A minibinder against a heme-binding protein from Enterococcus casseliflavus

This site asks a binder to handle three kinds of chemistry at once. Hydrophobic side chains from the target's helices and strands need covering, exposed backbone groups need hydrogen-bond partners, and charges of both signs lie around the rim. We approach it with a three-helix binder of 65 residues. Nothing here is measured: the structures are predictions, and every outcome is computed from them.

The target sequence: MRLVIAIDQYVKRNYPKPVGIKVVHQGLPIIRFLMAGRKESPWLERKERTVLESGHSSLYVYAQKDRDIQFAKWAQDERYAICGGGFPIIEDRKVTGAICVSGLAHLEDHKVITEVLKQMI

The starting binder, our first working design: MSKRLEEHVLGKDPEKTEKFIKKNGDKVDYLVSLMFHYSMNPGSKKLLKEIKKVIKELEEEVEKQ

The two are predicted to dock like this:
């Protein structure tokens, strides 16, 4: 997948730490990739759950937790990740999957996704 | 994409990005999803046209700030 190669190269070029990458589409993990040196952790799945159940990016959920009781409760729930680094895949106005990155500060995880995708256009 | 939009959407300025996402998150999510689909089908003129349209709409939102 060209996206995984692009993220790997971007992170190696710009950060001293590796990330994990997960893409889920229609309930299937079509990719789950850990860069060399990245240890296994639950954060990719926590971001995935947050995106799929909210219908929004995980940074949106973070930014809205002061207005939404459910998002505030998720902040204390280990099954969720109220932080940047997850985005929905949207098809016909429905969320059909998620793109997740984890391993950096949460706004940098968010930036990795947006910047790499922009550079691929 | 303008430098101002990159600061708010691409995370180049953390505080501006968080604030912008809080207000405009659905449109940003739509843009990111379009770019994802383009990464899977590069060269699609239809996707590129829609991406450019949404970028312009988001640039207008940034200029209101």
């Amino acid at each position: 997948m060209r996206l995984v190669i692009a993220i790997d190269q971007y992170v190696k070029r710009n950060y001293p730490k590796p990330v994990g990458i997960k893409v889920v589409h229609q309930g299937l993990p079509i990719i789950r990739f850990l860069m060399a040196g990245r240890k296994e952790s639950p954060w990719l799945e926590r971001k995935e759950r947050t995106v799929l159940e909210s219908g929004h990016s995980s940074l949106y959920v973070y930014a809205q937790k002061d207005r939404d009781i459910q998002f505030a409760k998720w902040a204390q729930d280990e099954r969720y990740a109220i932080c940047g680094g997850g985005f929905p895949i949207i098809e016909d106005r429905k969320v059909t999957g998620a793109i997740c990155v984890s391993g950096l500060a949460h706004l940098e995880d968010h930036k990795v996704i947006t910047e790499v995708l922009k550079q691929m256009i | 994409m303008s430098k101002r939009l990159e600061e708010h959407v691409l995370g180049k300025d953390p505080e501006k990005t968080e604030k912008f996402i809080k207000k405009n998150g659905d449109k940003v999510d739509y843009l990111v999803s379009l770019m994802f689909h383009y990464s899977m089908n590069p060269g699609s003129k239809k996707l590129l046209k829609e991406i450019k349209k949404v970028i312009k709409e988001l640039e207008e939102e940034v200029e209101k700030q």

Each variant is made from the working design and compared with it. Substituted residues are always the binder's, and the partners they touch are the target's.

1. We begin with D26A/S33L in helix 2, where Asp26 hydrogen-bonds to His56 and Ser33 to the backbone of Ile90. Predicted binding is far weaker. Leu33 lies against Ile89 and Ile90, but both hydrogen bonds are gone. Extra hydrophobic contact seems a poor exchange for them, though we cannot apportion the loss.

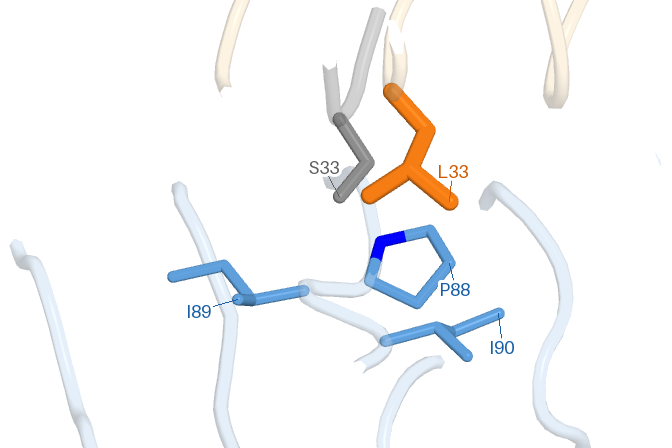
S33L beside the target's Pro88, Ile89 and Ile90, with the old side chain gray, the new one orange and target residues blue. In every panel, a dashed line is a polar contact in that particular model; the text counts only contacts that most of the models share.

2. Next is E18R/K22F. Glu18 rests on Tyr62 and Ala63; Lys22 forms a salt bridge with Asp66 but sits near the like-charged Arg67. The variant ranks about the same and is not kept. Arg18 retains the packing, and Phe22 retains a backbone hydrogen bond to Gln64. Losing an attraction and a repulsion together may roughly balance.

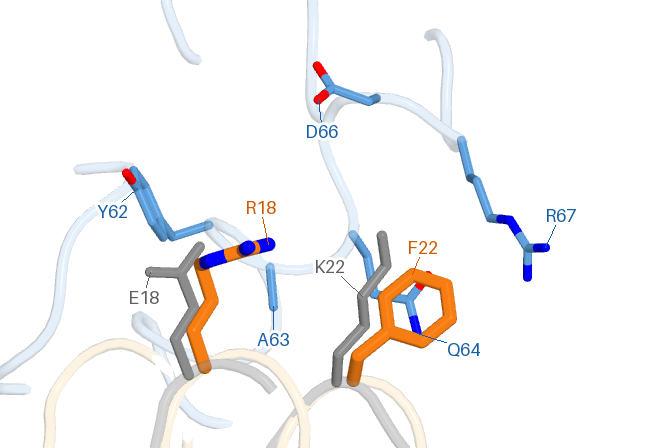
E18R and K22F with the target's Tyr62, Ala63, Gln64, Asp66 and Arg67.

3. In V32R/P42G, Val32 sits against Phe87, while Pro42, in a loop, only grazes Arg2. This pair scores far below the working design. Arg32 reaches Thr114 and hydrogen-bonds to His110, but probably brings too much bulk and charge to a hydrophobic spot. Glycine may also loosen the loop.

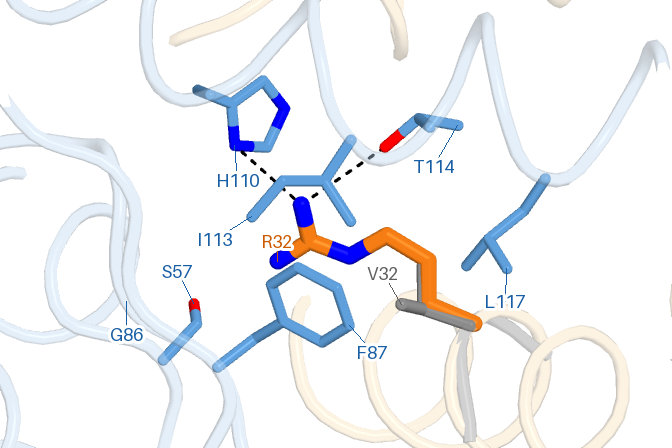
V32R among the target's Phe87, His110, Thr114 and Leu117.

4. V32L/S39L changes the valine on Phe87 again, along with Ser39, which touches Met120 and makes a backbone hydrogen bond to Arg2. It is expected to hurt badly. Both leucines gain neighbors, yet that bond disappears and the binder's Phe36 loses the target's Val23 and Leu117. Larger side chains may be propping the helix away.

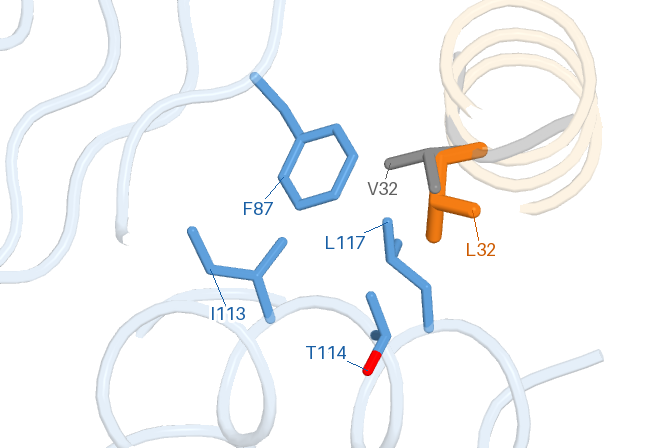
V32L with the target's Phe87, Ile113, Thr114 and Leu117.

5. S33L/S39R replaces the serines that bond to Ile90 and Arg2. The variant ranks far worse. Arg39 finds the backbone of Arg2 and touches Leu3 and Met120, but Leu33 again leaves the Ile90 backbone without its serine partner, a plausible cost shared with variant 1.

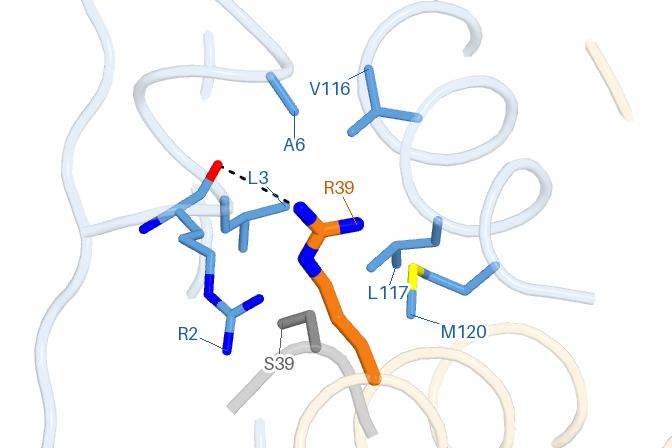
S39R near the target's Arg2, Leu3 and Met120.

6. Consider G11Y/H37Y. Gly11, in a loop, just brushes Lys111; His37 hydrogen-bonds to the Ile90 backbone and rests on Glu91. The pair is predicted to impair binding. Tyr11 settles on Lys111, while Tyr37 touches Ile89 and bonds to His25 instead. The longer ring may be unable to serve the strand backbone as histidine does.

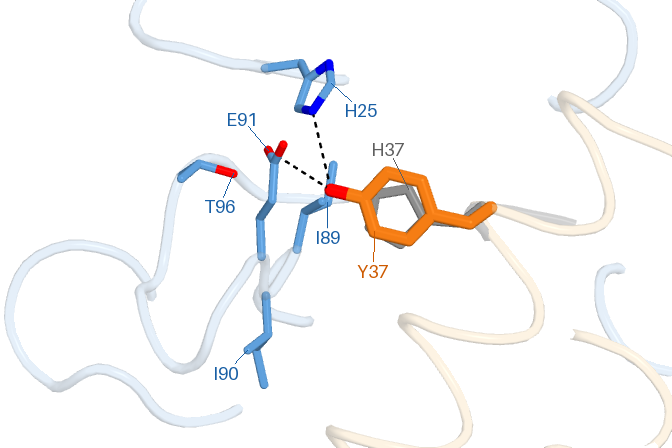
H37Y with the target's His25, Ile89, Ile90 and Glu91.

7. F36V/Y38F alters two aromatics. Phe36 nestles among Leu3, Val23, Ile89, Ile99 and Leu117, and Tyr38 leans on Ile121. Predicted binding is weaker. Phe38 keeps its contact, but Val36 reaches neither Val23 nor Ile99, so an underfilled pocket is the likelier cause.

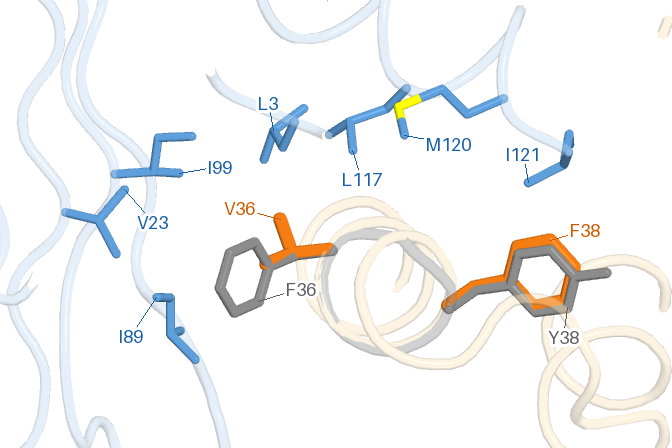
F36V and Y38F with the target's Leu3, Val23, Ile89, Ile99, Leu117 and Ile121.

8. Now L10V/M35V. Leu10 touches Thr114 and Lys118, with a backbone hydrogen bond to the former; Met35 spans Leu117, Lys118 and Ile121. The result scores far below the working design. Val10 trades its contacts for Glu115, and Val35 misses Lys118. The binder's Phe36 also loses pocket contacts, so a short, branched residue beside it may disturb the helix's fit.

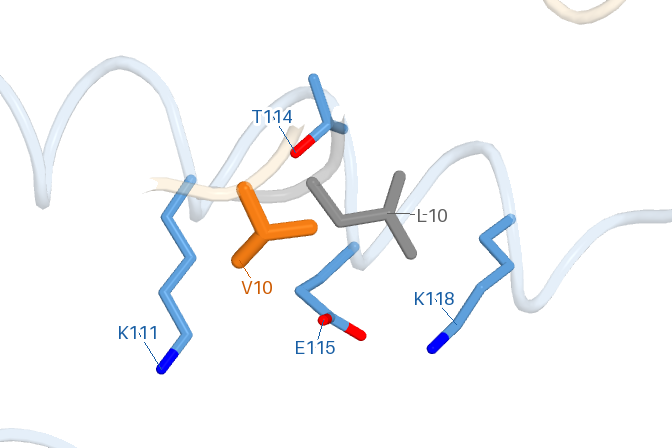
L10V near the target's Lys111, Thr114, Glu115 and Lys118.

9. G11D/H37V returns to the glycine near Lys111 and the histidine bonded to Ile90. It ranks worse. Asp11 finds no lasting partner, and the binder's Val9 and Leu10 lose contacts. Val37 still touches Glu91, but its side chain cannot hydrogen-bond. Either the disturbed loop or the missing bond could be responsible.

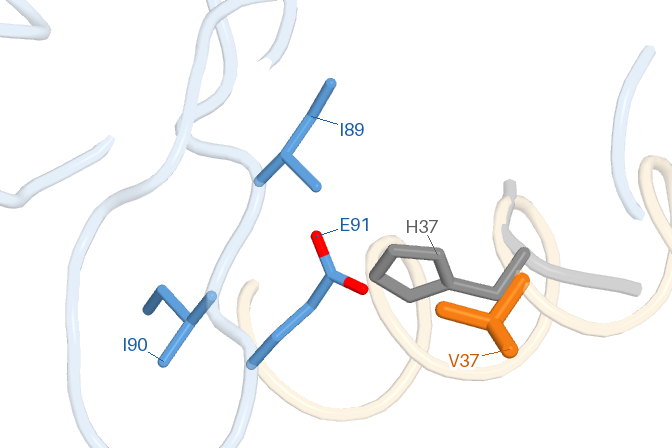
H37V beside the target's Ile89, Ile90 and Glu91.

10. S33M/F36W changes the serine bonded to Ile90 and the phenylalanine in the hydrophobic pocket. Predicted binding is much weaker. Met33 touches Ile90 without a hydrogen bond, and Trp36 gains His25 while losing Leu3 and Val23. The larger ring apparently sits differently rather than filling the pocket better.

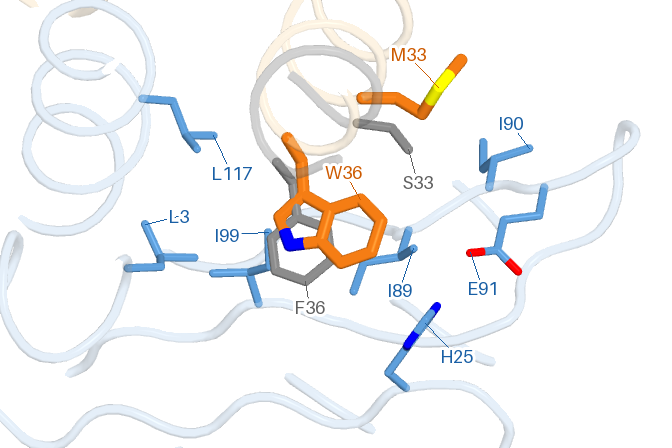
S33M and F36W with the target's Leu3, His25, Ile89, Ile90, Ile99 and Leu117.

11. With K22H/D29Q we change the lysine paired with Asp66, and Asp29, which hydrogen-bonds to the Ser57 backbone and touches Pro88. This is predicted to impair binding severely. His22 bonds to Arg67, and Gln29 to the backbones of Gly55 and Ser57, so the contacts offer no clear explanation. Since variant 2 tolerates losing the lysine, suspicion leans toward the longer, uncharged Gln29.

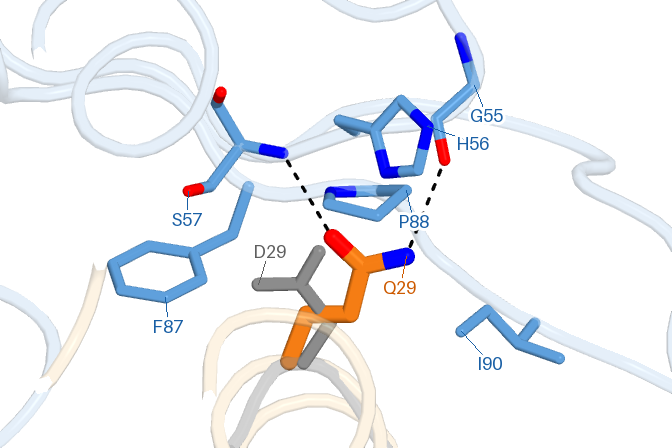
D29Q with the target's Gly55, His56, Ser57, Pro88 and Ile90.

12. K22P/F36Y takes on the lysine by Gln64 and Asp66 together with the pocket phenylalanine. The pair is expected to hurt. Tyr36 keeps the same pocket partners, while Pro22 retains only Ala63. Proline probably strains helix 2, and burying a tyrosine hydroxyl could add a cost.

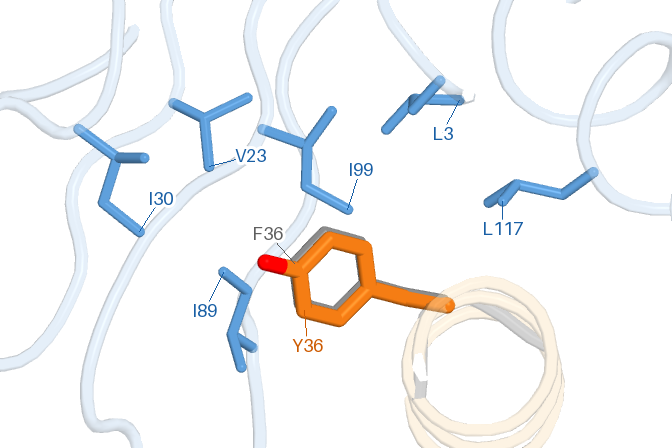
F36Y among the target's Leu3, Val23, Ile89, Ile99 and Leu117.

13. In P42F/I51L, Pro42 is at the fringe near Arg2, and Ile51, on helix 3, touches Ile121. The variant ranks far worse. Both new residues keep much the same contacts, and the binder's Phe36 and Met40 lose the target's Val23 and Met1, respectively. That hardly explains so large a drop; the binder's own fold may be affected.

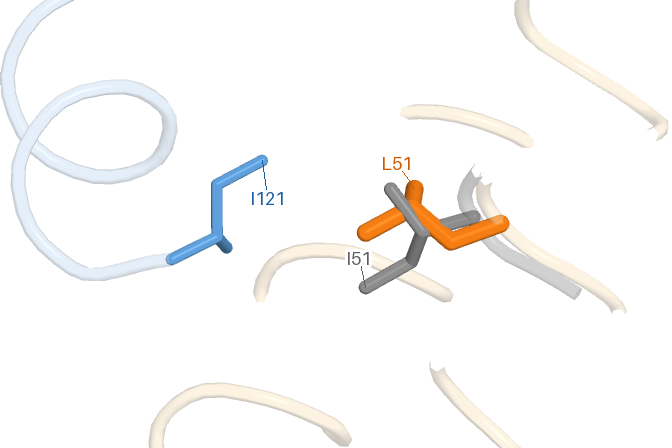
I51L next to the target's Ile121.

14. K22N/Y38L replaces the partner of Asp66 and the tyrosine on Ile121. It scores well below the working design, a large loss. Asn22 hydrogen-bonds to Gln64 and Arg67 but gives up the salt bridge and the packing, while Leu38 still meets Ile121. Both positions may prefer a longer or broader side chain.

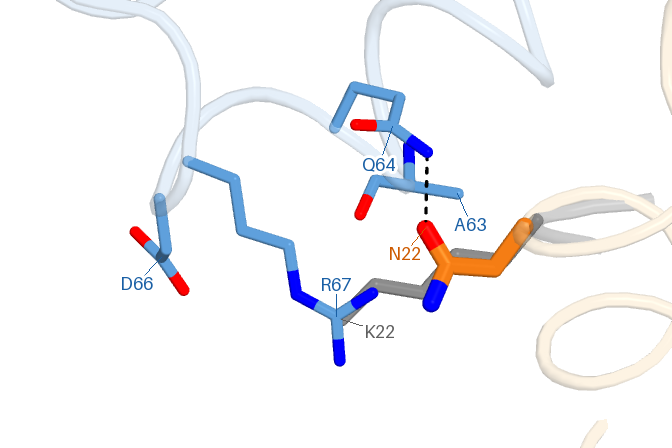
K22N with the target's Ala63, Gln64, Asp66 and Arg67.

15. Then comes T17A/M40E, in helix 2. Thr17 skims Leu59 and His110, and Met40 lies on the target's Met1. Predicted binding is stronger, and this becomes the working design. Ala17 has no steady partner, Glu40 hardly reaches Met1, and the binder's Pro42 now rests on Arg2. The contacts do not explain the gain, though glutamate may suit an exposed edge near positive charge.

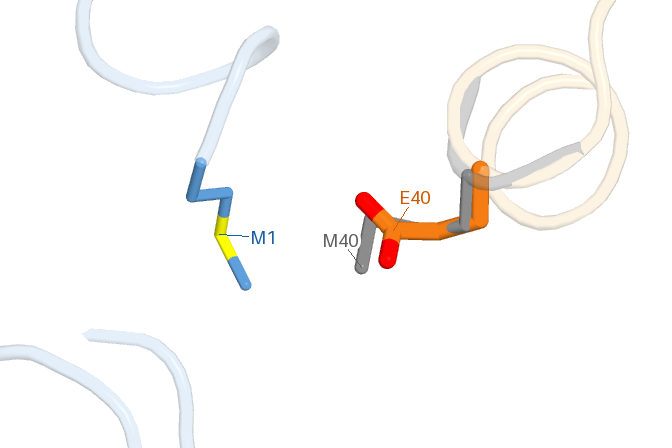
M40E near the target's Met1.

16. L10S/A17T changes the leucine on Thr114 and Lys118 and restores threonine where Ala17 has no steady contact. It is expected to help, and we carry both forward. Ser10 makes only glancing contacts and Thr17 again skims Leu59 and His110, but the binder's Val9 recovers a backbone hydrogen bond to His110 lost in variant 15. A small polar residue may let the loop settle, although neither substitution is isolated.

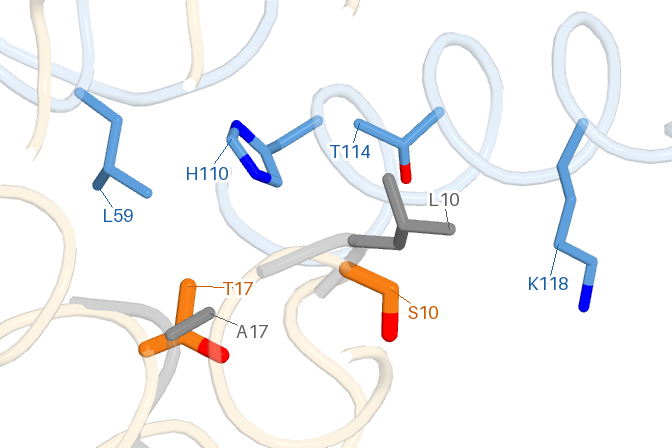
L10S and A17T with the target's Leu59, His110, Thr114 and Lys118.

17. In E6A/G11Q, Glu6 on helix 1 forms a salt bridge with Lys118, and Gly11 now lies loosely by His110. The variant ranks worse. Gln11 reaches Leu107 and Glu108, but Ala6 cannot pair with the lysine. The lost bridge may matter, as may the backbone freedom that glycine provides.

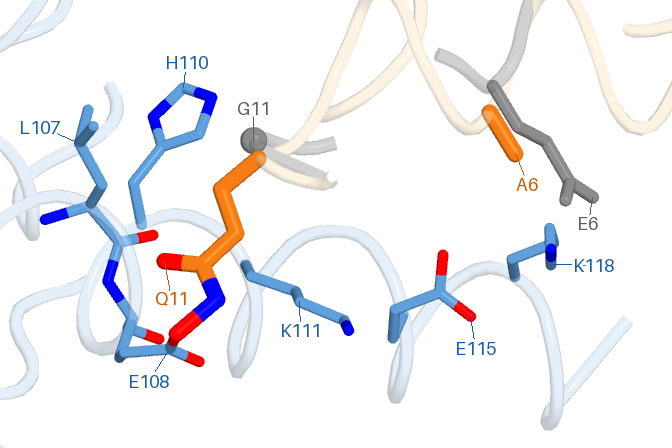
E6A and G11Q with the target's Leu107, Glu108, His110 and Lys118.

18. T17I/D26T alters the threonine near Leu59 and the aspartate bonded to His56. Predicted binding is essentially unchanged, so the working design stays. Ile17 gains Leu107, while Thr26 loses the hydrogen bond. The effects may cancel or both be small, which points more toward Ser33 as the important loss in variant 1.

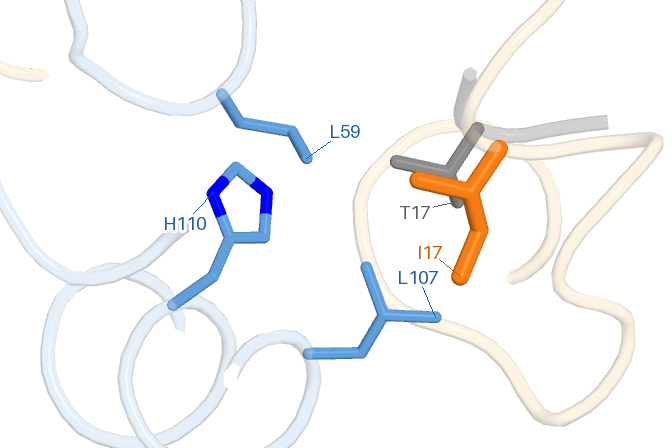
T17I with the target's Leu59, Leu107 and His110.

19. V9P/L48A changes Val9, whose backbone bonds to His110, and Leu48, which only grazes Ile121 from helix 3. It scores below the working design. Neither new residue holds a steady contact, and the salt bridge from the binder's Glu6 to Lys118 disappears. Proline plausibly distorts helix 1, and alanine may weaken the binder's own packing.

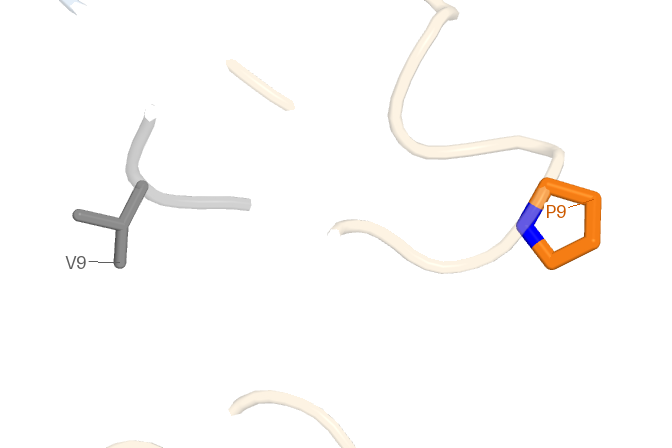
V9P, with the previous binder laid onto the new pose and no target residue near enough to draw.

The best design overall is variant 16. It differs from the start only by L10S/M40E, ranks better than the start, and has a confidently predicted interface.

Its sequence: MSKRLEEHVSGKDPEKTEKFIKKNGDKVDYLVSLMFHYSENPGSKKLLKEIKKVIKELEEEVEKQ

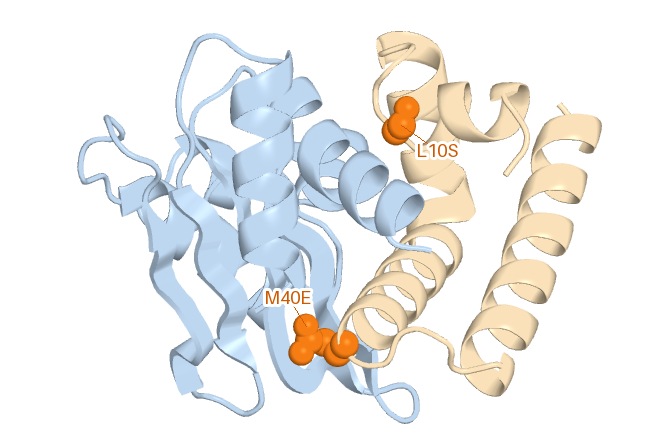
The final complex, with the target pale blue, the binder pale orange and the side chains that differ from the start as orange spheres.

So what does this target want? Because substitutions come in pairs, our reading of single positions is tentative. The predictions favor a closely fitted helix 2. The binder's Phe36 fills the target's pocket around Leu3, Ile89, Ile99 and Leu117, and compact Val32 rests on the target's Phe87. The binder's Met35, Tyr38 and Ile51 cover the target's Ile121, while a small Ser39 fits against its Met120.

Beside that hydrophobic core, the predictions favor polar side chains that meet the target's backbone: the binder's Ser33 and His37 for Ile90, and its Asp29 for Ser57. At the edges, they favor keeping the binder's Glu6 opposite the target's Lys118, glycine at 11 and proline at 42, and they accommodate serine at 10 and glutamate at 40. Binder positions 17, 18 and 26 appear more forgiving, and 22 accepts lysine or phenylalanine.

They disfavor added bulk at 32, 33 and 39, resizing the ring at 36, proline in the helices, and trading hydrogen bonds to the target's strand for hydrophobic contact. On this surface, touching more residues does not by itself make predicted binding stronger.